# Reading a nanobody interface with a Tlde1 domain-containing protein

An exposed phenylalanine stands out on one helix of the target, a Tlde1 domain-containing protein, beside a nonpolar patch bordered by aspartates.

Target sequence: MYLCHSFLKNMDFLYEQRSGNFYLADIEDGRALVACGYSGKGQSRNNPVHQDRQALGPLPCGVWRIHPAITHKRLGPIAIPLTQTKGETFGRSAFYIHGDNSRGDYSASSGCIILPRDVRTFVSRSGIGTLTVVPG

Starting nanobody (VHH): EVQLVESGGGLVQPGGSLRLSCAASGFDFRYSFMSWVRQAPGKGLEWVATIYPLDLYTDYVDSVKGRFTISRDNAKKSLYLQMNSLRAEDTAVYYCARGGFFSLLSEYRGQGTLVTVSS

Predicted starting complex, target first:
């Protein structure tokens, strides 16, 4: 059962670097917390000041296009490619939303956004194509 | 403030039915994953069912598929679990919770409602 495309047209996802909060946002109704994730590694994890740090900083601020999910050889099922449409990538590349590792120790990201499988399933099937990333 | 209040539990014979309700407030209910989880006596929490944001999907633990139905009324901000063909092993405290199987926001769950399935 699918929602009407015109209903979803006015909705974006929003990710806050500092908090790791992931929202479903409607331009008229504000936003609702869907899940919490993380982005980046070590002391650079969730740290907006470090977003320019290669392989360490969180996924950079900006507006991002959400692409169809893939099963990635290394990143696993439901890896969702992202390309920035507005902002600065600081020369960094290979951005995804993907799943955590089995250790549960915040070590799965070198700059991708980590979200749980059910959240990534929702993102990939929602028809919502835009993610805005802010410092939070 | 997020509040979740479960009701509708009780004593029922095997093969019987119950409908659980959860009144939700303090968050955008329609845009949220919502789940039922349960805790049998002396056991840990077990995920039972999830309804996805915007009612996009529902999902269930295998042991309840075909017997339980999760649903919600977004206008009333109420979550439901229709439980049919109840078995003794369904005996548990049932909790309404914000989040899905992998994304459970466990700090956001109610006080629970007891379901006892016994002859």
């Amino acid at each position: 059962m699918y929602l009407c495309h015109s209903f979803l047209k006015n909705m974006d996802f929003l990710y806050e670097q500092r908090s790791g909060n992931f929202y479903l946002a409607d331009i008229e109704d504000g936003r609702a917390l869907v899940a919490c994730g993380y982005s980046g590694k070590g002391q650079s994890r969730n740290n907006p000041v470090h977003q320019d740090r290669q392989a360490l900083g969180p996924l950079p601020c900006g507006v991002w296009r959400i692409h169809p999910a893939i099963t990635h050889k290394r990143l696993g099922p439901i890896a969702i490619p992202l390309t920035q449409t507005k902002g600065e990538t600081f020369g960094r590349s290979a951005f995804y939303i993907h799943g955590d590792n089995s250790r549960g120790d915040y070590s799965a990201s070198s700059g991708c956004i980590i979200l749980p499988r059910d959240v990534r399933t929702f993102v990939s099937r929602s028809g919502i194509g835009t993610l805005t990333v802010v410092p939070g | 403030e997020v509040q979740l209040v479960e009701s509708g539990g009780g004593l029922v014979q095997p093969g019987g039915s119950l409908r659980l309700s959860c009144a939700a407030s303090g968050f955008d209910f329609r845009y949220s994953f919502m789940s039922w989880v349960r805790q049998a006596p002396g056991k840990g929490l077990e995920w039972v069912a999830t309804i996805y944001p915007l009612d996009l999907y529902t999902d269930y633990v295998d042991s309840v598929k075909g017997r339980f139905t999760i649903s919600r009324d977004n206008a009333k901000k109420s979550l439901y679990l229709q439980m049919n063909s109840l078995r003794a092993e369904d005996t548990a405290v049932y909790y309404c919770a914000r989040g899905g199987f992998f994304s459970l926001l466990s700090e956001y769950r109610g006080q629970g409602t007891l379901v006892t399935v016994s002859s």

Every structure and every effect on binding here is a computational prediction, not an experimental measurement. Numbering runs sequentially along each chain, without an antibody scheme, and residues are the binder's unless marked as the target's.

At the start, Phe33, Tyr52, Pro53 and Leu56 surround that phenylalanine, target Phe122. Each candidate is compared with the reference, the best design so far.

## CDR2 and its neighbouring loops

Problem 1. What follows from glutamate in place of Pro53 and methionine in place of Tyr57?

Solution. The candidate is expected to be a far weaker binder. Pro53 rests on target Phe122, while Tyr57 only grazes target Arg125. No reliable pose emerges, but a charge would plausibly sit badly against that ring.

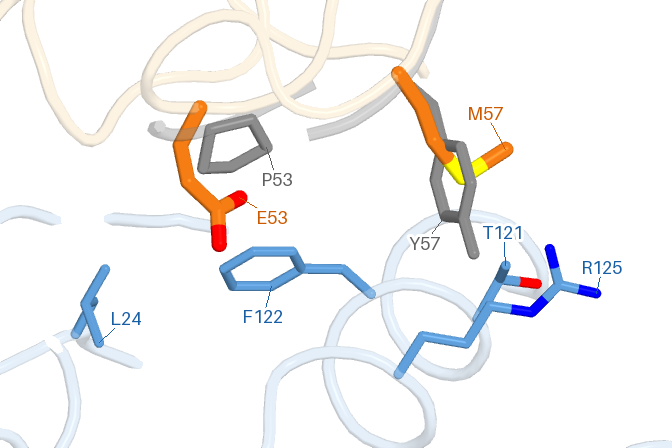
Glutamate 53 and methionine 57 overlaid on the reference pose near target Phe122 and Arg125, with old side chains gray, new ones orange and target residues blue. Each close-up shows one of several predicted models, with close polar atoms joined by dashes; a bond that most other predictions lack is treated as absent in the text.

Problem 2. What about proline in place of Tyr52 and histidine in place of Tyr57?

Solution. These swaps are predicted to impair binding severely. Tyr52 lies against target Asp118, Thr121 and Phe122. Proline probably cannot cover that surface and may distort CDR2, though the candidate's placement is uncertain.

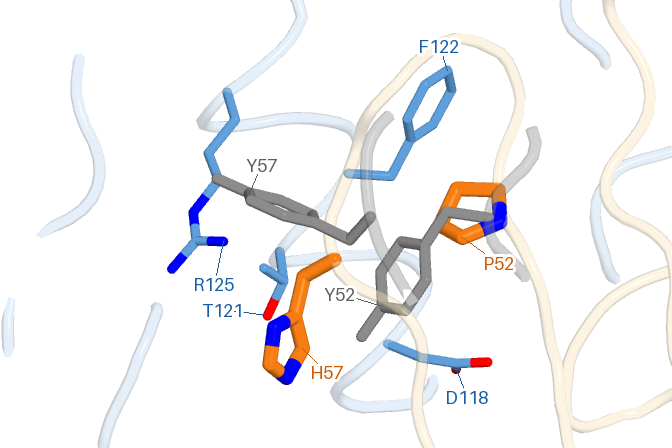
Proline 52 and histidine 57 near target Asp118, Thr121, Phe122 and Arg125.

Problem 3. How does glycine in place of Tyr31 fare with phenylalanine in place of Tyr52?

Solution. Predicted binding diminishes sharply, and no dependable pose results. In CDR1, Tyr31 touches target Met11, Leu24 and Ala32 and hydrogen-bonds to target Asp26. Losing that whole side chain may cost more than losing Tyr52's hydroxyl, but neither swap is isolated.

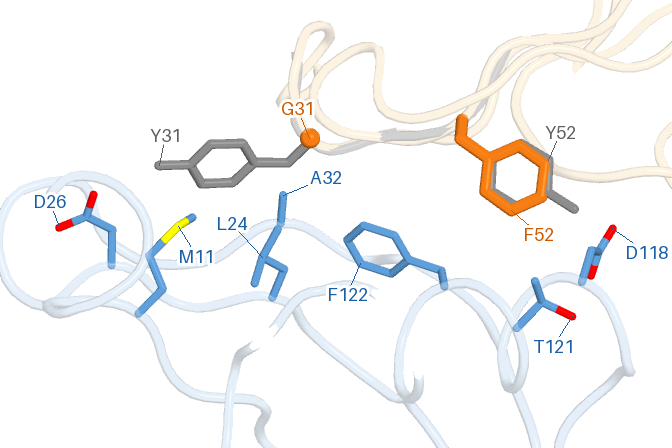
Glycine 31 and phenylalanine 52 overlaid on the reference pose near target Leu24, Asp26 and Phe122.

Problem 4. What comes of histidine in place of Tyr52 and isoleucine in place of Leu54?

Solution. A weaker binder is expected. Leu54 nestles among target Leu3, Phe7, Met11 and Leu24. Isoleucine branches differently, and histidine offers the target helix a smaller, more polar ring. Without a trustworthy pose, either explanation is tentative.

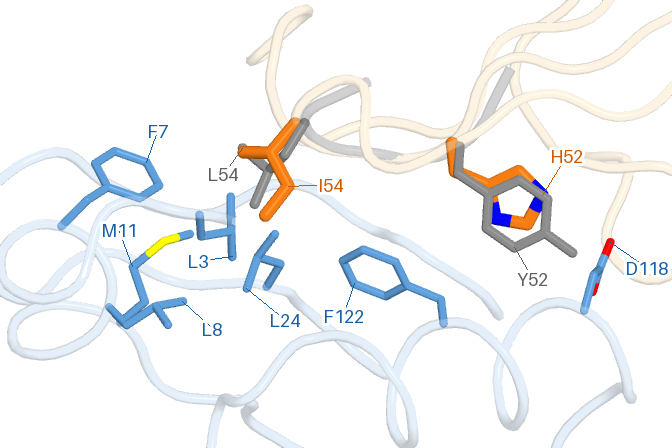
Histidine 52 and isoleucine 54 near target Phe7, Met11, Leu24 and Phe122.

## CDR1, CDR3 and the acidic borders

Problem 5. What happens with serine in place of Arg30 and isoleucine in place of Phe102?

Solution. The pair is predicted to impair binding. Arg30 touches target Phe7 and forms a salt bridge with target Asp29, which serine cannot reproduce. In CDR3, Phe102 meets target Arg117 and Asp118. The new contacts remain unresolved.

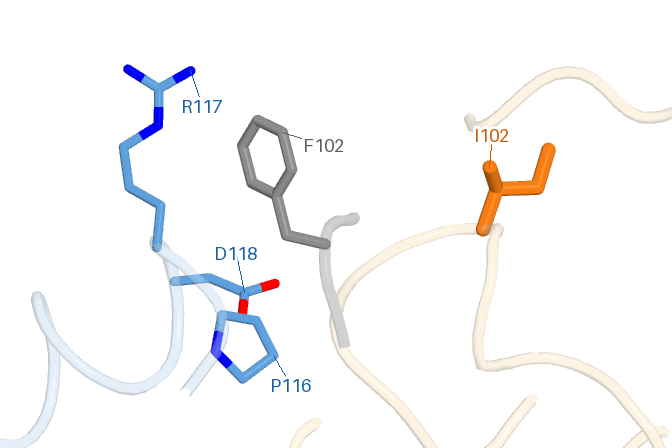
Isoleucine 102 overlaid on the reference pose near target Pro116, Arg117 and Asp118.

Problem 6. What follows from leucine in place of Tyr31 and arginine in place of Phe101?

Solution. This candidate is expected to be a far stronger binder and becomes the reference. Leu31 lies against target Leu24, Asp26 and Arg31. Tyrosine's hydrogen bond disappears, while Arg30 leaves target Phe7 and gains a salt bridge to target Asp26, perhaps because leucine makes room. Arg101 keeps the backbone hydrogen bond to target Asp118, and its charge may suit that aspartate. Either swap could be responsible.

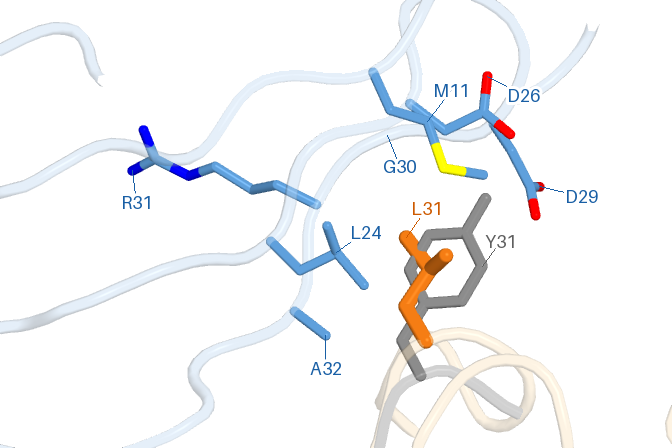
Leucine 31 near target Leu24, Asp26 and Arg31.

Problem 7. How does valine in place of Pro53 fare with arginine in place of Phe102?

Solution. Together they are predicted to diminish binding greatly, leaving no convincing pose. The rings that meet target Phe122 and Asp118 are both replaced. Proline may help shape CDR2, and arginine may fit poorly despite the nearby acid.

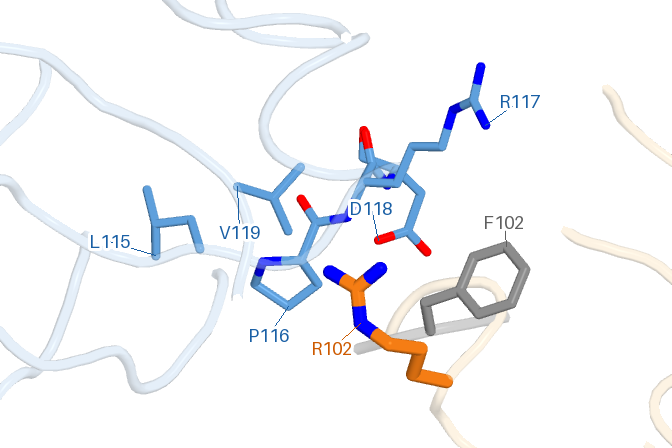
Arginine 102 overlaid on the reference pose near target Pro116, Arg117 and Asp118.

Problem 8. What about isoleucine in place of Leu31 and asparagine in place of Pro53?

Solution. A much weaker binder is expected, with no secure placement. Isoleucine may fit target Leu24 differently, and asparagine would bring polarity to target Phe122. Every Pro53 replacement so far fares badly, though always alongside another swap.

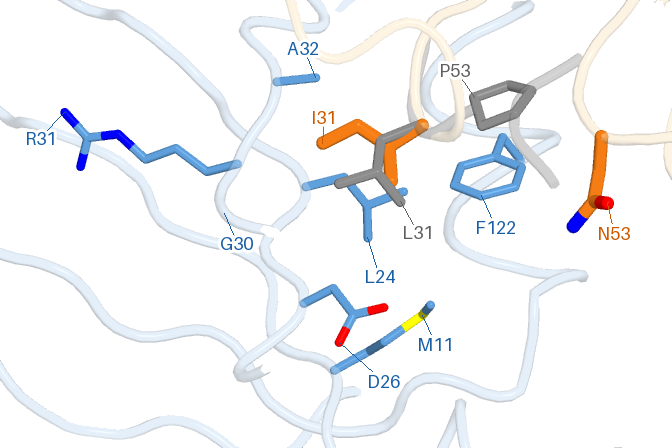
Isoleucine 31 and asparagine 53 overlaid on the reference pose near target Leu24, Asp26 and Phe122.

Problem 9. What comes of lysine in place of Leu31 and glycine in place of Tyr57?

Solution. The swaps are predicted to improve binding, and both are kept. Lys31 lies along target Leu24 and Ala32 and hydrogen-bonds to the backbone of target Gly30. Arg30 loses its bridge to target Asp26, but Asp28 no longer crowds the like-charged target Asp29. Gly57 only skims target Arg125, as tyrosine does, yet its flexibility may allow Leu56's new backbone hydrogen bond to that residue.

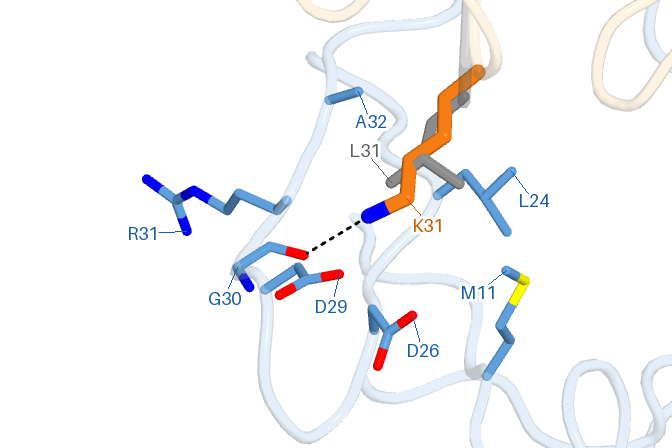
Lysine 31 near target Leu24, Gly30 and Ala32.

Problem 10. What happens with asparagine in place of Ser103 and tyrosine in place of Leu105?

Solution. Predicted binding diminishes. Ser103 touches target Pro116 and hydrogen-bonds to target Asp118, whereas the larger asparagine loses that bond and merely brushes the surface. Tyr105 gives up leucine's faint contact with target Leu33, Val34 and Ala35.

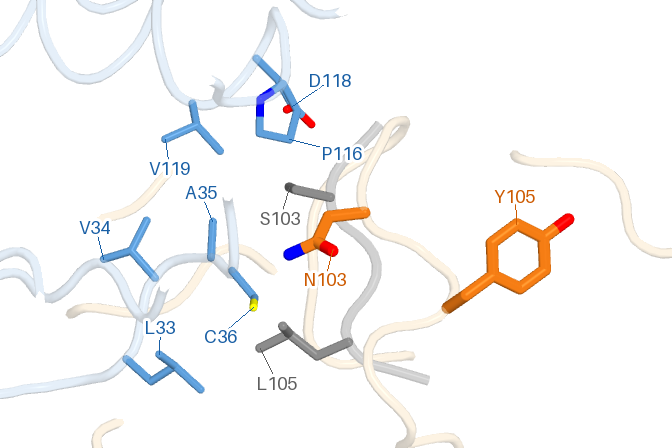
Asparagine 103 and tyrosine 105 with target Leu33, Ala35, Pro116 and Asp118.

Problem 11. How does leucine in place of Lys31 fare with asparagine in place of Ser103?

Solution. The combination is predicted to impair binding greatly. Asn103 settles on target Ala35 and Pro116, but the hydrogen bonds from Ser103 to target Asp118 and from Lys31 to target Gly30 vanish. Asp28 again approaches target Asp29. These costs seem to outweigh Arg30's restored bridge to target Asp26.

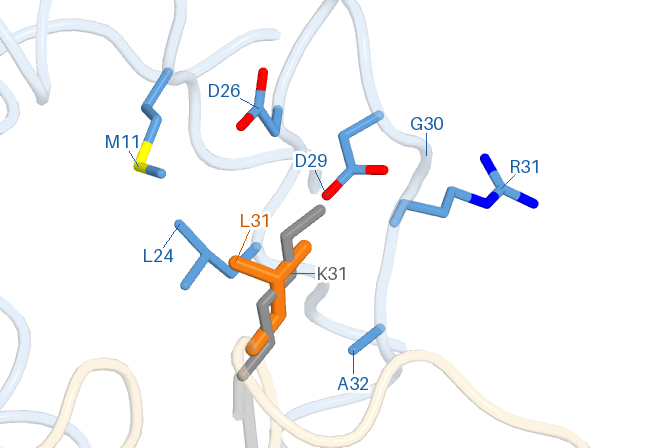
Leucine replacing lysine 31 near target Leu24, Asp26, Asp29 and Arg31.

## The helix face and adjoining strands

Problem 12. What follows from glycine in place of both Phe102 and Leu105?

Solution. The candidate is expected to be a far weaker binder. Position 102 loses its backbone hydrogen bond to target Asp118, Gly105 makes no lasting contact, and Ser103 releases target Pro116 and Asp118. Two added glycines may leave CDR3 too loose.

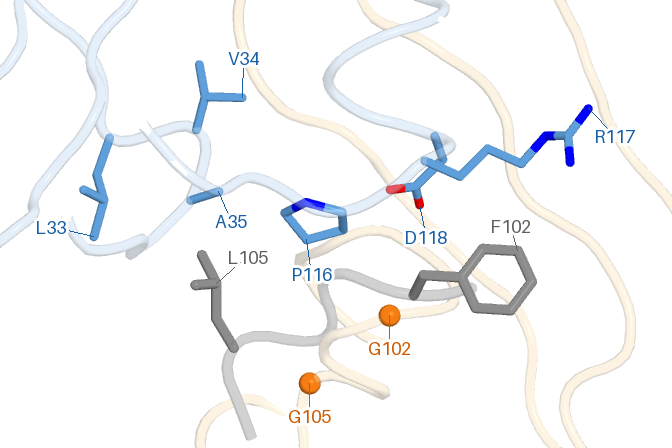
Glycines 102 and 105 with target Leu33, Pro116 and Asp118.

Problem 13. What about isoleucine in place of Phe33 and leucine in place of Tyr52?

Solution. These swaps are predicted to diminish binding. Ile33 keeps target Val34 and Val119 but loses target Asp118 and Phe122, while Leu52 retains only target Phe122. Smaller aliphatic side chains apparently cover this helix less well than rings.

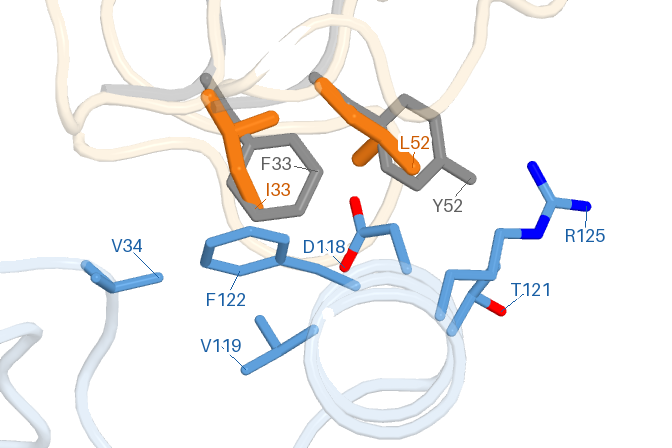
Isoleucine 33 and leucine 52 near target Val34, Asp118, Val119 and Phe122.

Problem 14. What happens with threonine in place of Asp28 and leucine in place of Lys31?

Solution. The pair is predicted to boost binding and passes into the reference. Thr28 trades contact with target Ala32 for a hydrogen bond to the backbone of target Arg31. Leu31 meets target Leu24 and Arg31, and Arg30 regains target Asp26, although Ser103 loses its bond to target Asp118. Neutral threonine plausibly permits leucine's arrangement without the earlier repulsion from target Asp29.

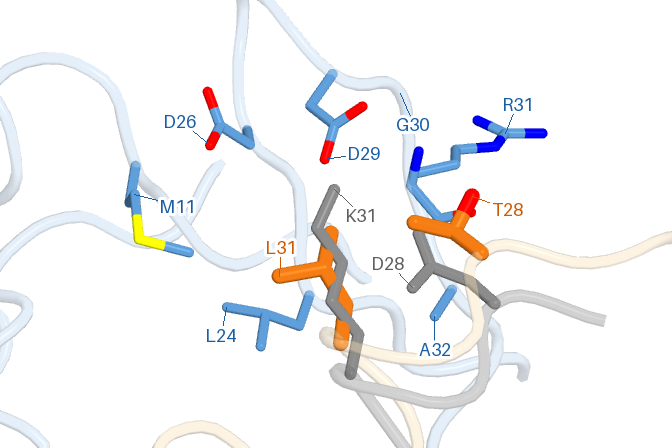
Threonine 28 and leucine 31 near target Leu24, Asp29 and Arg31.

Problem 15. What comes of aspartate in place of Arg101 and valine in place of Phe102?

Solution. A weaker binder is expected. Both positions keep their contacts, including backbone hydrogen bonds to target Asp118, and changes elsewhere are mixed, so contacts explain little. A negative charge near that aspartate may be unfavourable.

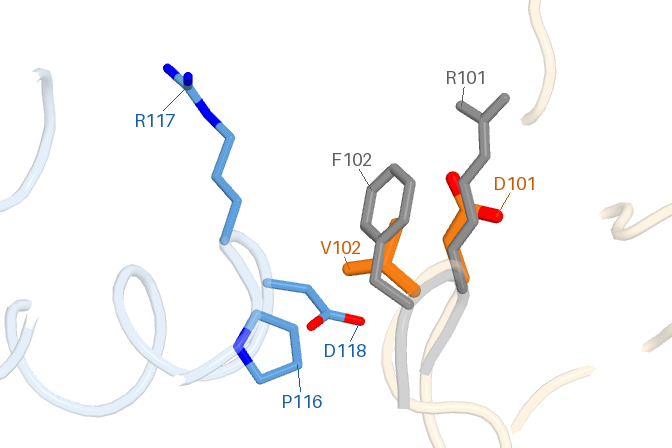
Aspartate 101 and valine 102 near target Pro116, Arg117 and Asp118.

Problem 16. How does valine in place of Arg30 fare with arginine in place of Phe102?

Solution. Predicted binding is severely impaired. Valine forfeits the salt bridges to target Asp26 and Asp29. Arg102 loses the backbone hydrogen bond and scarcely reaches target Pro116 and Asp118, so both borders of the site loosen together.

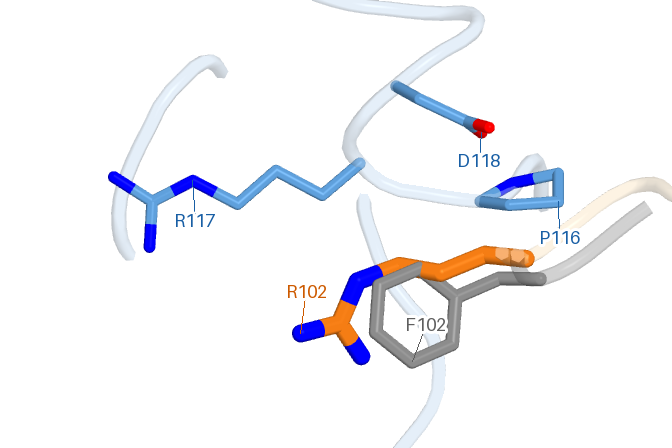
Arginine 102 near target Pro116, Arg117 and Asp118.

Problem 17. What follows from lysine in place of Arg30 and glutamine in place of Leu31?

Solution. The swaps are predicted to impair binding. Lys30 bridges only to target Asp29, suggesting that arginine's broader charged group spans two aspartates better. Gln31 adds hydrogen bonds to the backbone of target Leu24 and Gly30, apparently without compensating.

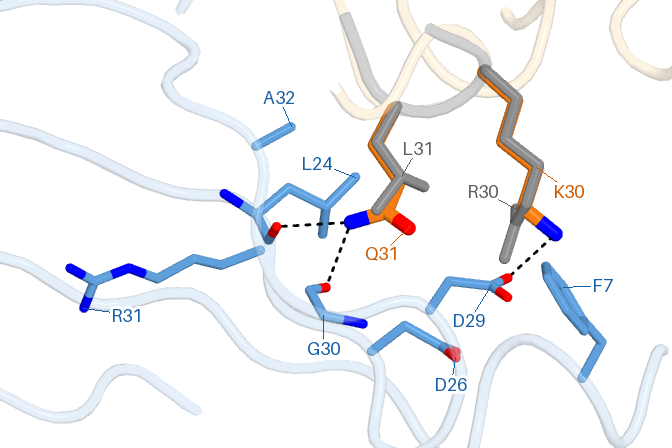
Lysine 30 and glutamine 31 near target Leu24, Asp26, Asp29 and Gly30.

Problem 18. What about isoleucine in place of Leu54 and glycine in place of Phe102?

Solution. Predicted binding is about unchanged, and the reference stays. Ile54 keeps target Met11 but loses target Phe122. Gly102 sheds the ring's contacts yet retains the backbone hydrogen bond to target Asp118, to which Ser103 bonds again. Those bonds may matter more than the ring.

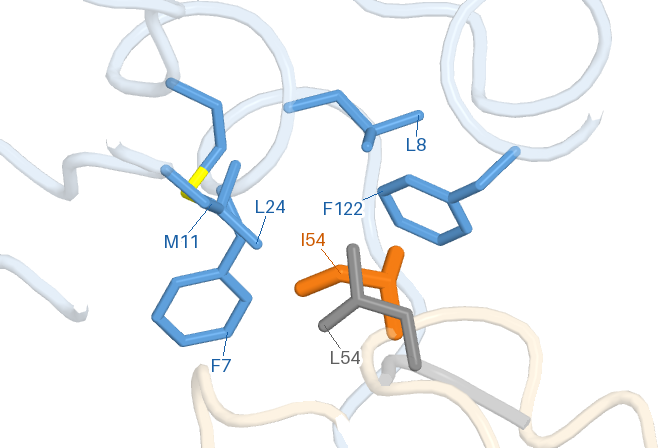
Isoleucine 54 near target Met11, Leu24 and Phe122.

## The whole interface

The best design is candidate 14, expected to be a far stronger binder than the start. It carries threonine in place of Asp28, leucine in place of Tyr31, glycine in place of Tyr57 and arginine in place of Phe101.

Final sequence: EVQLVESGGGLVQPGGSLRLSCAASGFTFRLSFMSWVRQAPGKGLEWVATIYPLDLGTDYVDSVKGRFTISRDNAKKSLYLQMNSLRAEDTAVYYCARGGRFSLLSEYRGQGTLVTVSS

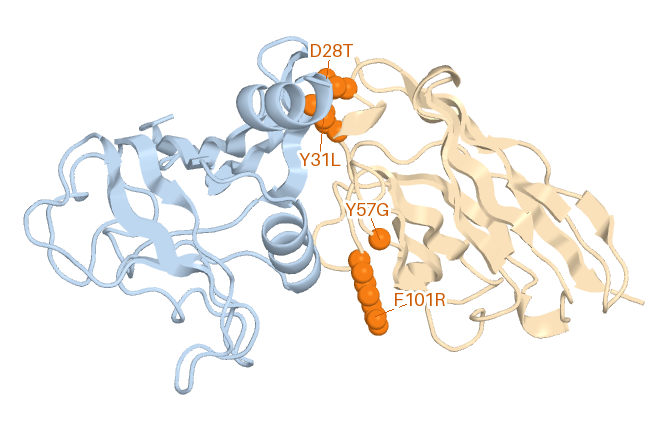
The final complex, with the target pale blue, the binder pale orange and side chains that differ from the start as orange spheres.

Because the swaps come in pairs, preferences at single positions are inferences. Around target Phe122, the predictions favor aromatic Phe33 and Tyr52, rigid Pro53, and nonpolar side chains at 54 and 56, with glycine accepted at 57. In CDR1 they favor Arg30 bridging target Asp26 and Asp29, leucine at 31 against target Leu24, and a neutral hydrogen-bonding residue at 28.

In CDR3 they favor a loop that presents the backbone of 101 and 102 to target Asp118, with arginine at 101. Phenylalanine suits 102, though glycine is tolerated in one pairing. The predictions argue against acidic side chains near the target's aspartates, arginine at 102, asparagine at 103, glycines at both 102 and 105, and giving up the rings around target Phe122.